A surface crowded with charges of both signs is an awkward place to land a binder. Every acidic or basic side chain needs a partner of opposite charge, and a like-charged neighbour is costly. The site here is on a helical protein, the C-terminal domain of an ABC transporter Uup from Chloroflexota. Aspartates, glutamates, arginines and lysines are mixed with a few tyrosines, a phenylalanine and a leucine, and a glycine-containing loop joins the helices. The binder is a nanobody, a single antibody domain that reaches its target mainly through three loops, CDR1, CDR2 and CDR3.

Nothing here was measured: the structures and the effects on binding all come from computation.

The target sequence: MKRRTRPDPEPPVPEPLPDLPSNPAERAQAYQQTVLQYEALDQQIDALLQSSGGRTEDLSDEAFVRYRELADLRDLTYNRMKALERGLFDEV

The starting nanobody: QVQLQESGGGLVQAGGSLRLSCTASGRTFRSDYMGWFRQAPGKEREFVATVGGYGSITDYADSVKGRFTISRDNAKNTVYLQMNSLKPEDTAVYYCAAGTHPRFRPGDPSGYWGQGTQVTVSS

The two are predicted to dock like this:
């Protein structure tokens, strides 16, 4: 990593994704859609890694860029899934 | 190939703290997910915590939330697990893991595992 310049202050708490529904039925539907998206991204990543034995250090530089693009999307989807899950199953 | 080496385990009284470290060595270690699992005698290995190399993921098992903190120093290829308020049920062999999935599974061929470090929490 480049030399650390200083801790950047973040907003106090990142908002949940902007369209997190308050209606329980809509929230459950959004959760299901997000789970499907996560699984689709995870499957695409697994397929990409299969040609290299499942290890990112064995990918070509081009394939690693593609892996990171997919993994970044999967991370966003994972965080959305966790936020929706908290609203469905946590009373607080 | 990548090798993971844990350190920092030991015997500690309930309520105490330990800090585990795990250093990755070998091939260039790219921004993979690193994490900790644990296995008590007679039980399956269970997820404890994970952190992504780009800082977008930090997650914990419910049983350790609020007590354990995972962190990562990419310059040293090292992940840490700060364990506070330890309980006897935290007694286990703790394994460092690295892979391509936020919560990769035991036996996943895409993952690397350390040899483990024993943590024993006495009452």
């Amino acid at each position: 990593m480049k030399r650390r310049t200083r801790p950047d202050p973040e907003p106090p708490v990142p908002e949940p994704l902007p369209d997190l529904p308050s209606n329980p039925a809509e929230r459950a539907q959004a959760y299901q859609q997000t789970v499907l998206q996560y699984e689709a991204l995870d499957q695409q990543i697994d397929a990409l890694l299969q040609s290299s034995g499942g290890r990112t250090e064995d990918l070509s530089d081009e394939a690693f860029v593609r892996y990171r693009e997919l993994a970044d999307l999967r991370d966003l989807t994972y965080n959305r899934m966790k936020a929706l899950e908290r609203g469905l199953f946590d009373e607080v | 190939q990548v090798q993971l080496q844990e350190s920092g385990g030991g015997l500690v009284q309930a309520g105490g703290s330990l800090r585990l470290s795990c250093t990755a060595s070998g091939r260039t270690f790219r921004s993979d997910y690193m994490g900790w699992f644990r296995q008590a005698p007679g039980k399956e290995r269970e997820f404890v915590a994970t952190v992504g190399g780009y800082g977008s993921i930090t997650d914990y098992a419910d049983s350790v939330k609020g007590r354990f903190t995972i962190s990562r120093d990419n310059a040293k290829n090292t992940v840490y697990l700060q364990m506070n308020s330890l309980k006897p049920e935290d007694t286990a062999v703790y394994y460092c893991a690295a892979g391509t999935h936020p919560r990769f599974r035991p036996g996943d061929p895409s993952g690397y595992w350390g040899q483990g470090t024993q943590v024993t929490v006495s009452s």

Residues are counted straight along each chain, not by an antibody numbering scheme. In the starting model, CDR1 faces the target's Thr56 to Phe64 region, CDR2 lies along Arg68, Asp75, Tyr78 and Lys82, and CDR3 reaches Tyr38, Leu49 and the loop around Arg55. Each design below is compared with the reference, meaning the best binder so far.

### Design 1: Arg30 and Tyr112

Two mutations come together: proline in place of Arg30 in CDR1, and phenylalanine in place of Tyr112 in CDR3. Arg30 forms a salt bridge with the target's Asp61 and packs against Phe64. Tyr112 hydrogen-bonds to Arg55 and Glu57 and rests against both.

Predicted binding is down against the reference, which stays as it was. In the new model neither Pro30 nor Phe112 keeps a steady contact with the target. Proline has no charge to offer Asp61, and phenylalanine lacks tyrosine's hydroxyl, so lost polar contacts are the likely cause. The pair cannot show which loss matters more.

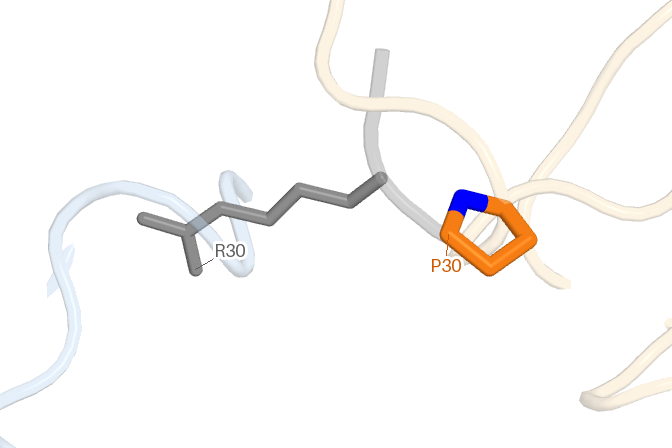
Proline in place of Arg30, with the old binder laid onto the new pose: old side chain gray, new one orange, and target residues blue wherever they are close enough to be drawn, which none is here. Each close-up shows one of several predicted models, with close polar atoms joined by dashes; a bond that most other predictions lack is treated as absent in the text.

### Design 2: Ser31

Isoleucine replaces Ser31 in CDR1. The serine only brushes the target's Phe64 and Arg68.

When this mutation is introduced into the reference, binding to the target is predicted to improve, and the isoleucine variant becomes the new reference. Ile31 itself makes no steady contact. The changes are next door: Arg27 now hydrogen-bonds to the backbone of Glu57, Arg30 does the same to the backbone of Thr56, and Phe29 packs on Glu57, while Asp32 gives up a hydrogen bond to Thr56. The benefit may therefore be indirect, through the neighbours in CDR1.

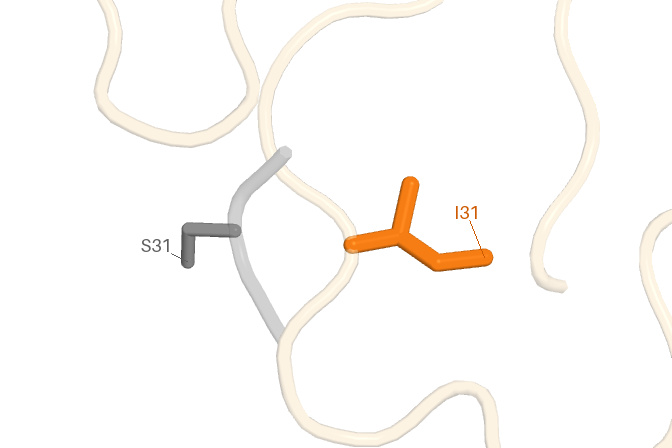
Isoleucine in place of Ser31, with no target residue close enough to be drawn.

### Design 3: Ser56 and Tyr112

Alanine replaces Ser56 in CDR2, and lysine replaces Tyr112. The serine side chain hydrogen-bonds to the target's Asp75, and its backbone bonds to Asn79. Tyr112 again contacts Arg55 and Glu57.

This double variant is predicted to show weaker binding than the reference, which is kept. Ala56 still packs on Asp75 and keeps the backbone bond, but the side-chain hydrogen bond is gone. Lys112 puts a positive charge near the positive Arg55, a plausible source of repulsion. The two effects cannot be separated.

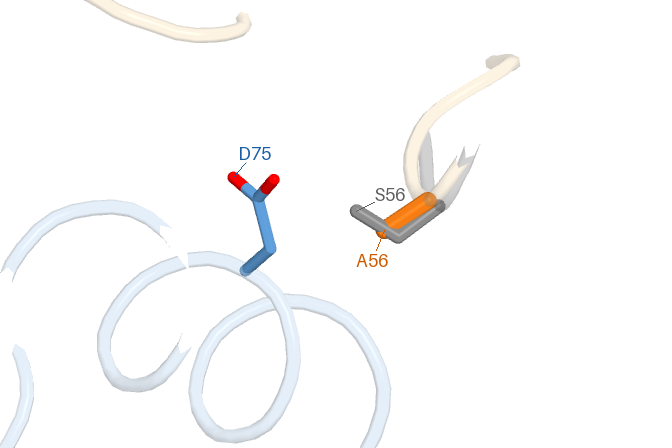
Alanine in place of Ser56, beside the target's Asp75.

### Design 4: Arg30 and Thr100

Serine replaces Arg30, and isoleucine replaces Thr100 in CDR3. In the current reference Arg30 is busy: it bonds to the backbone of Thr56 and Leu59, packs on Thr56, Glu57 and Phe64, and forms a salt bridge with Asp61. Thr100 packs on Leu49 and Tyr67, and its backbone bonds to Arg74.

Carrying both mutations, the binder is predicted to underperform the reference by a wide margin, so the reference stands. Ser30 merely grazes Thr56 and Glu57. Ile100 keeps Leu49 and the backbone bond but loses Tyr67. Serine is too short and uncharged to replace arginine's network, which probably accounts for part of the drop, though the share due to Ile100 is unknown.

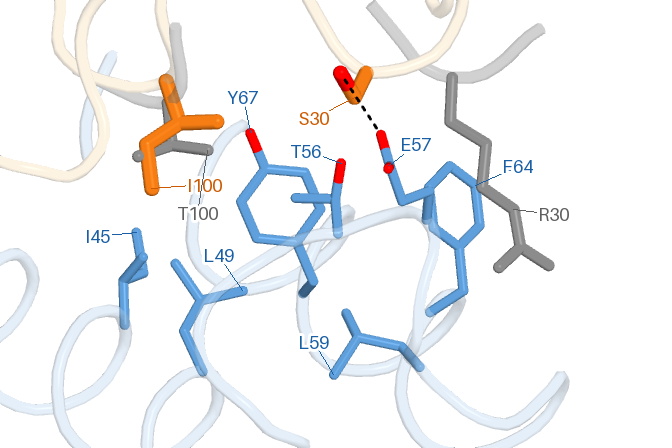
Serine in place of Arg30 and isoleucine in place of Thr100, near the target's Leu49, Thr56, Glu57, Phe64 and Tyr67.

### Design 5: Asp32

Proline replaces Asp32 in CDR1. The aspartate hydrogen-bonds to the target's Tyr67, packs on it, and forms a salt bridge with Arg68.

The change seems to hurt predicted binding, and the reference is unchanged. Pro32 packs on Thr56 and Tyr67 but cannot pair with Arg68. Nearby, Phe29 loses its packing on Glu57 and Arg30 one of its bonds to Thr56. Losing a negative charge opposite an arginine is the likeliest reason.

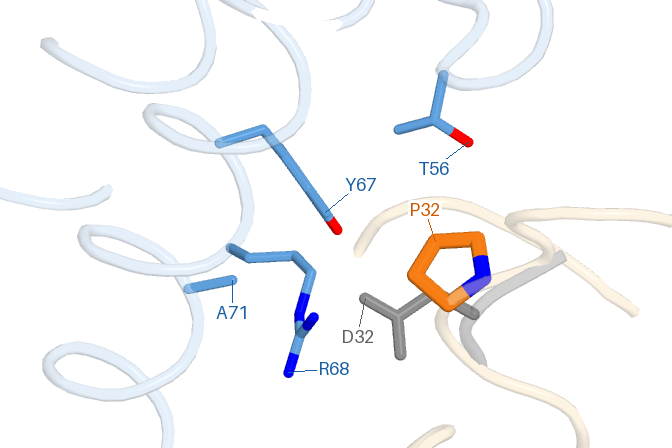
Proline in place of Asp32, near the target's Thr56, Tyr67, Arg68 and Ala71.

### Design 6: Pro109 and Tyr112

Glutamate replaces Pro109 in CDR3, and phenylalanine replaces Tyr112. Pro109 makes only slight contact with the target's Arg55, while Tyr112 bonds to Arg55 and Glu57.

Predicted binding is down, and the reference carries on. Glu109 finds no steady partner, despite having the charge to suit Arg55. Phe112 still packs on Glu57 but has no hydrogen bond to it. The missing hydroxyl is a reasonable suspect, with the glutamate's effect left open.

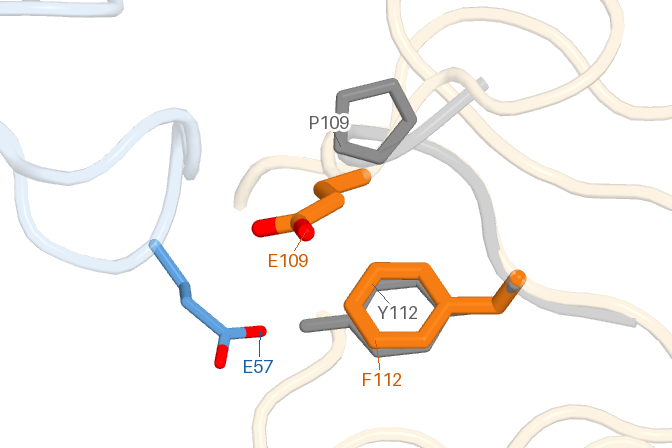
Glutamate in place of Pro109 and phenylalanine in place of Tyr112, with the old binder laid onto the new pose, near the target's Glu57.

### Design 7: Tyr112

Leucine replaces Tyr112, this time with no second mutation. The tyrosine's contacts are the same as before: hydrogen bonds to, and packing on, the target's Arg55 and Glu57.

When leucine is introduced into the reference, binding is predicted to weaken, and the reference is kept. Leu112 has no steady contact, although Ser56 gains some packing on Asp75. A greasy side chain cannot hydrogen-bond to these two charged residues, which probably explains the loss.

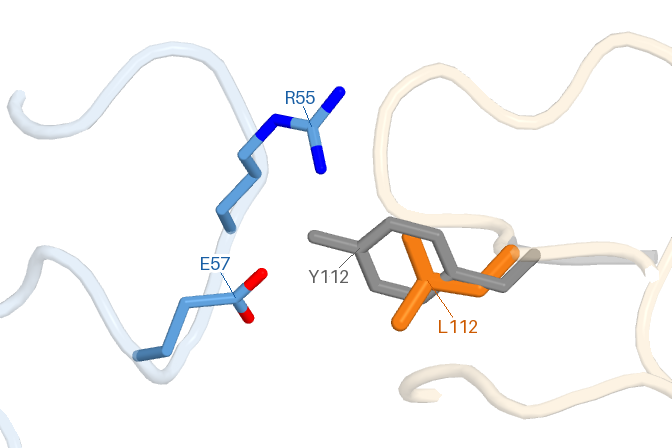
Leucine in place of Tyr112, near the target's Arg55 and Glu57.

### Design 8: Arg30 and Tyr112

Asparagine replaces Arg30, and arginine replaces Tyr112. The old residues have the roles already described: Arg30 on Thr56, Glu57, Leu59, Phe64 and Asp61 of the target, Tyr112 on Arg55 and Glu57.

The model expects this variant to bind less well than the reference, which stays in place. Asn30 keeps much of the contact with Thr56, Glu57 and Phe64 but loses the salt bridge with Asp61. Arg112 sits near Arg55, like charge facing like. Either could contribute.

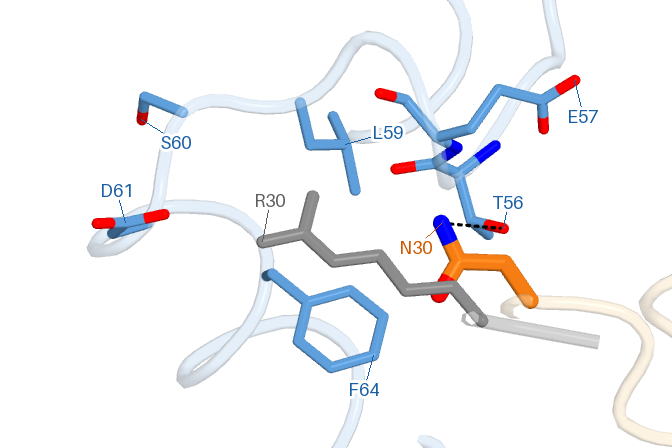
Asparagine in place of Arg30, near the target's Thr56, Glu57, Leu59, Asp61 and Phe64.

### Design 9: Thr100 and His101

Tyrosine replaces Thr100, and glutamate replaces His101. Thr100 packs on the target's Leu49 and Tyr67, and His101 lightly touches Asp42 and Arg74.

With these two mutations the binder is predicted to fall far short of the reference, which is retained. Tyr100 turns to Arg55, Thr56 and Glu57, keeping its backbone bond to Arg74 but leaving Leu49 and Tyr67. Glu101 brings a negative charge close to Asp42. Bulk at one position and repulsion at the other are both plausible culprits.

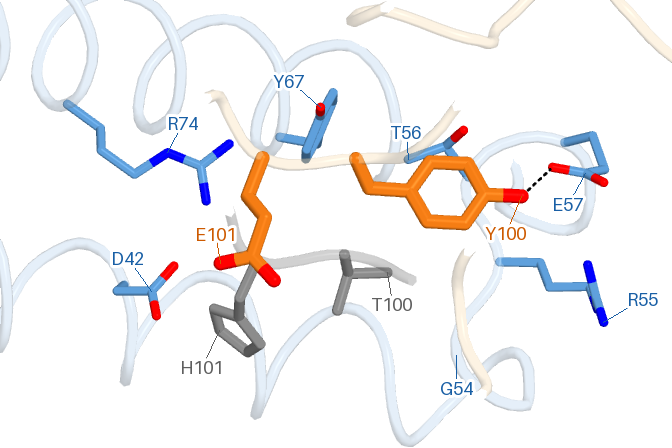
Tyrosine in place of Thr100 and glutamate in place of His101, near the target's Asp42, Arg55, Thr56, Glu57, Tyr67 and Arg74.

### Design 10: Tyr33 and Ser110

Methionine replaces Tyr33 in CDR1, and glutamate replaces Ser110 in CDR3. Tyr33 hydrogen-bonds to the target's Arg74 and Asp75 and packs on Asp75. Ser110 has only a light touch on Gly54 and Arg55.

The pair seems to hurt predicted binding badly, and the reference does not change. The model does not place this variant reliably, so its new contacts can't be read. Methionine cannot make tyrosine's hydrogen bonds to the charged pair, which may be part of the problem.

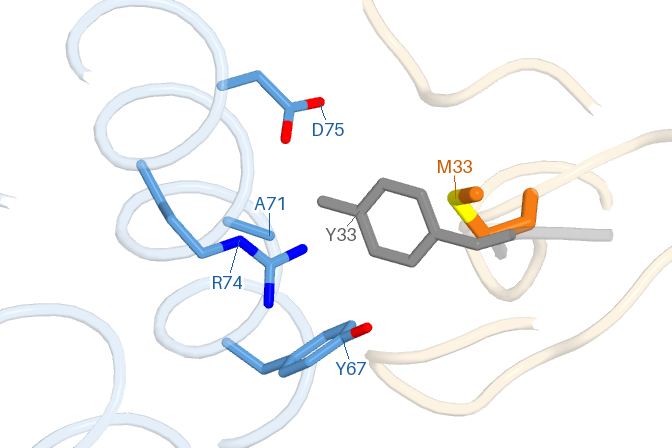
Methionine in place of Tyr33, near the target's Tyr67, Ala71, Arg74 and Asp75.

### Design 11: Asp59 and Ser110

Arginine replaces Asp59 in CDR2, and glycine replaces Ser110. Asp59 hydrogen-bonds to the target's Tyr78 and packs on it, with Lys82 nearby. Ser110 still makes only slight contact.

Binding is predicted to be much lower than the reference's, and the reference remains. Again the pose is too uncertain to interpret contact by contact. Swapping a negative charge for a positive one near Lys82 is a likely liability, but the glycine was not tested separately.

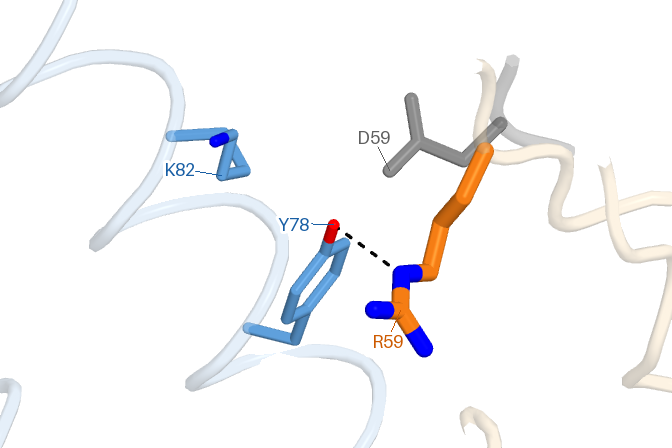
Arginine in place of Asp59, near the target's Tyr78 and Lys82.

### Design 12: Phe29 and Gly53

Aspartate replaces Phe29 in CDR1, and leucine replaces Gly53 in CDR2. Phe29 packs on the target's Glu57, while Gly53 has no steady contact.

When both are introduced into the reference, predicted binding improves, and this double variant becomes the new reference. The contacts do not explain why. Asp29 touches nothing steadily and Leu53 only skims Arg68. Ser56 gains packing on Asp75, but Tyr54 loses its packing on Arg68, and Tyr112 loses Arg55 while keeping its bond to Glu57. Which mutation helps, or whether both do, is unresolved.

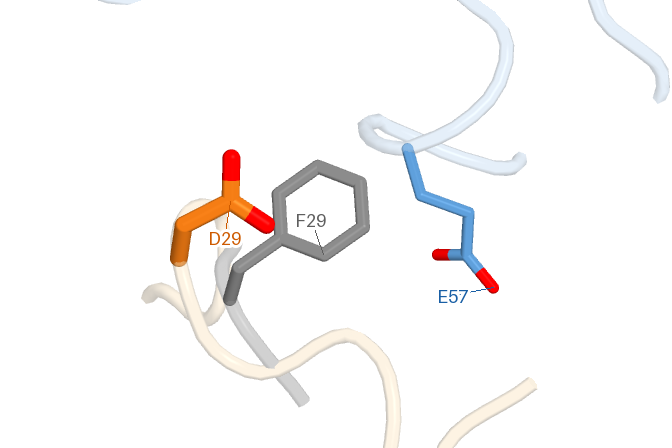
Aspartate in place of Phe29, near the target's Glu57.

### Design 13: Gly55 and Thr100

Arginine replaces Gly55 in CDR2, and histidine replaces Thr100. Gly55 has no steady contact. Thr100 packs on the target's Leu49 and Tyr67, with its backbone bonded to Arg74.

This variant is predicted to bind much more weakly than the reference, which is kept. Yet the model shows new contacts: Arg55 of the binder forms salt bridges with Asp72 and Asp75, and His100 adds Thr56 to its packing. In exchange, Ser56 loses its side-chain contacts with Asp75, and the new arginine sits close to the target's Arg68. The added bulk and charge may disturb a good fit.

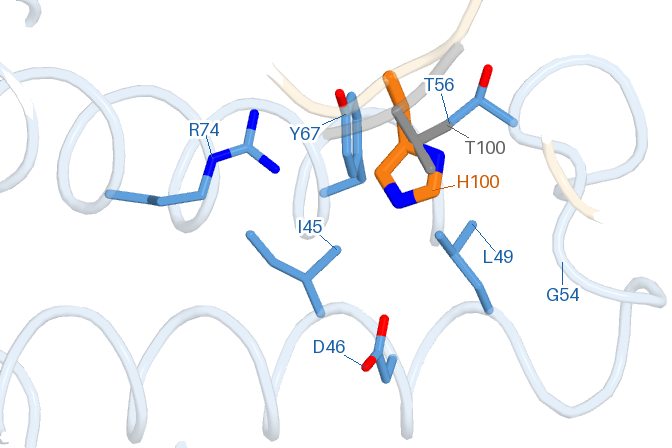
Histidine in place of Thr100, near the target's Leu49, Thr56, Tyr67 and Arg74.

### Design 14: Leu53 and Tyr112

Valine replaces Leu53, and asparagine replaces Tyr112. Leu53 barely reaches the target's Arg68, and Tyr112 hydrogen-bonds to Glu57.

The binder with these mutations is predicted to do far worse than the reference, which holds. Neither new residue makes steady contact. Tyr54 regains packing on Arg68, but Ser56 loses its side-chain contacts with Asp75 and Ser110 its packing on Gly54. Asparagine is polar but much smaller than tyrosine, so it may simply fall short of Glu57.

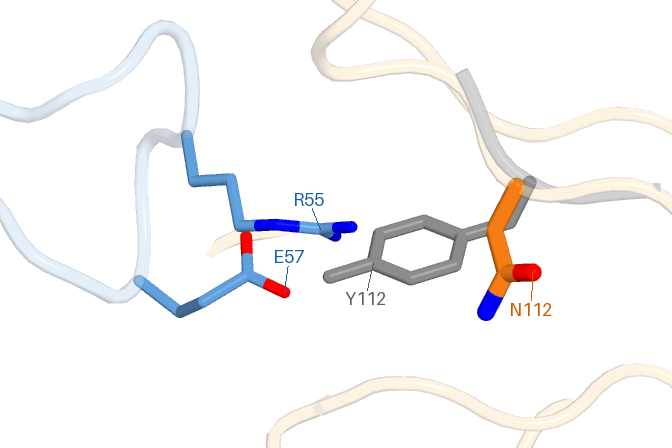
Asparagine in place of Tyr112, near the target's Arg55 and Glu57.

### Design 15: Gly55

Arginine replaces Gly55, now alone. The glycine makes no steady contact with the target.

The change seems to hurt predicted binding severely, and the reference is unchanged. The pose is unreliable, so no contacts can be claimed. A large side chain where there was none is the simplest explanation.

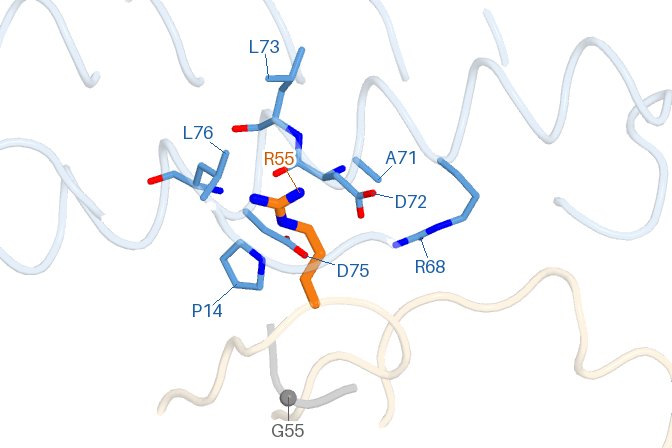
Arginine in place of Gly55, laid onto the earlier design's pose, near the target's Arg68, Ala71, Asp72 and Asp75.

### Design 16: Thr100

Histidine replaces Thr100, also alone. The threonine packs on the target's Leu49 and Tyr67, and its backbone bonds to Arg74.

Predicted binding is down, though less drastically than when the same mutation was paired with arginine at position 55. The reference stays. His100 gains contacts with Thr56 and Tyr67, and Tyr112 recovers Arg55, but Ser56 loses all its contacts with Asp75 and Asn79. The larger ring may improve its own surroundings at the expense of CDR2.

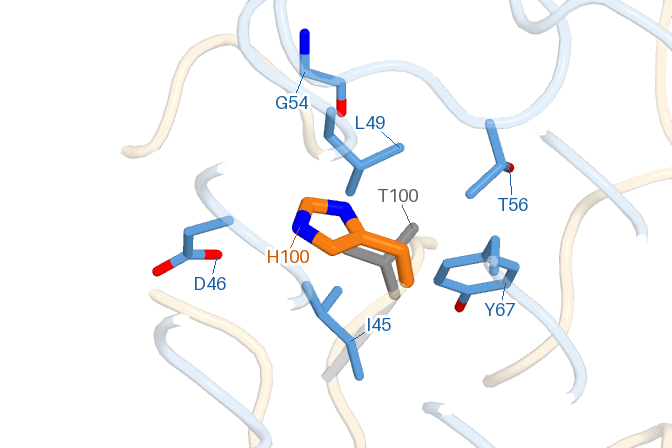
Histidine in place of Thr100, near the target's Leu49, Thr56 and Tyr67.

### The best design

The best binder is the one from design 12, carrying Ile31, Asp29 and Leu53. It is predicted to bind far better than the starting nanobody, with moderate confidence in its modelled interface.

Its sequence: QVQLQESGGGLVQAGGSLRLSCTASGRTDRIDYMGWFRQAPGKEREFVATVGLYGSITDYADSVKGRFTISRDNAKNTVYLQMNSLKPEDTAVYYCAAGTHPRFRPGDPSGYWGQGTQVTVSS

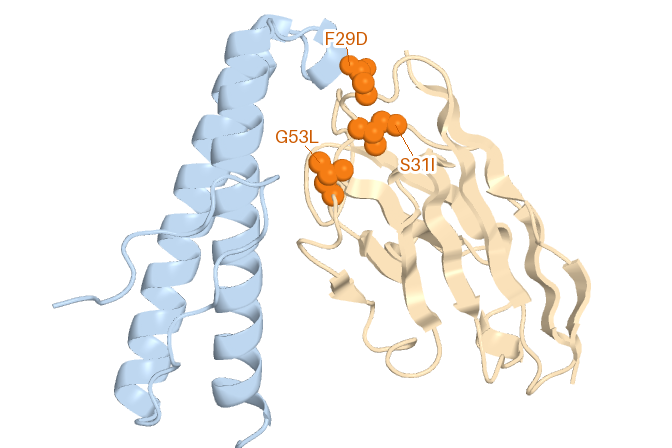
The whole complex, target pale blue and binder pale orange, with the side chains that differ from the starting design as orange spheres.

### What this target wants from a binder

The predictions favor matching charge to charge. In CDR1, they favor an acid at position 32, facing the target's Arg68 and Tyr67. A long, positive arginine at 30 suits Asp61 and the Thr56 region; all three replacements are predicted to do worse, though always alongside another mutation. Tyrosine at 33 appears useful for Arg74 and Asp75, on similarly shared evidence.

In CDR2, a small hydroxyl side chain at 56 suits Asp75, and an acid at 59 suits Tyr78 and Lys82, but both were tested only in pairs. Position 55 is best left as glycine: arginine there is predicted to do badly even alone, although it can find acidic partners in one model.

In CDR3, tyrosine at 112 has the broadest support. Phenylalanine, lysine, leucine, arginine and asparagine all lose its hydrogen bond to Glu57 and all are predicted to do worse, leucine on its own. Threonine at 100 is also worth keeping, since histidine alone is predicted to be worse despite touching more of the target.

The predictions advise against positive charge beside Arg55 or Lys82, negative charge beside Asp42, and bulk where the fit is already close. Isoleucine at 31 is favored by itself, while aspartate at 29 and leucine at 53 are supported only as a pair. A longer contact list is not a reliable sign of stronger predicted binding here.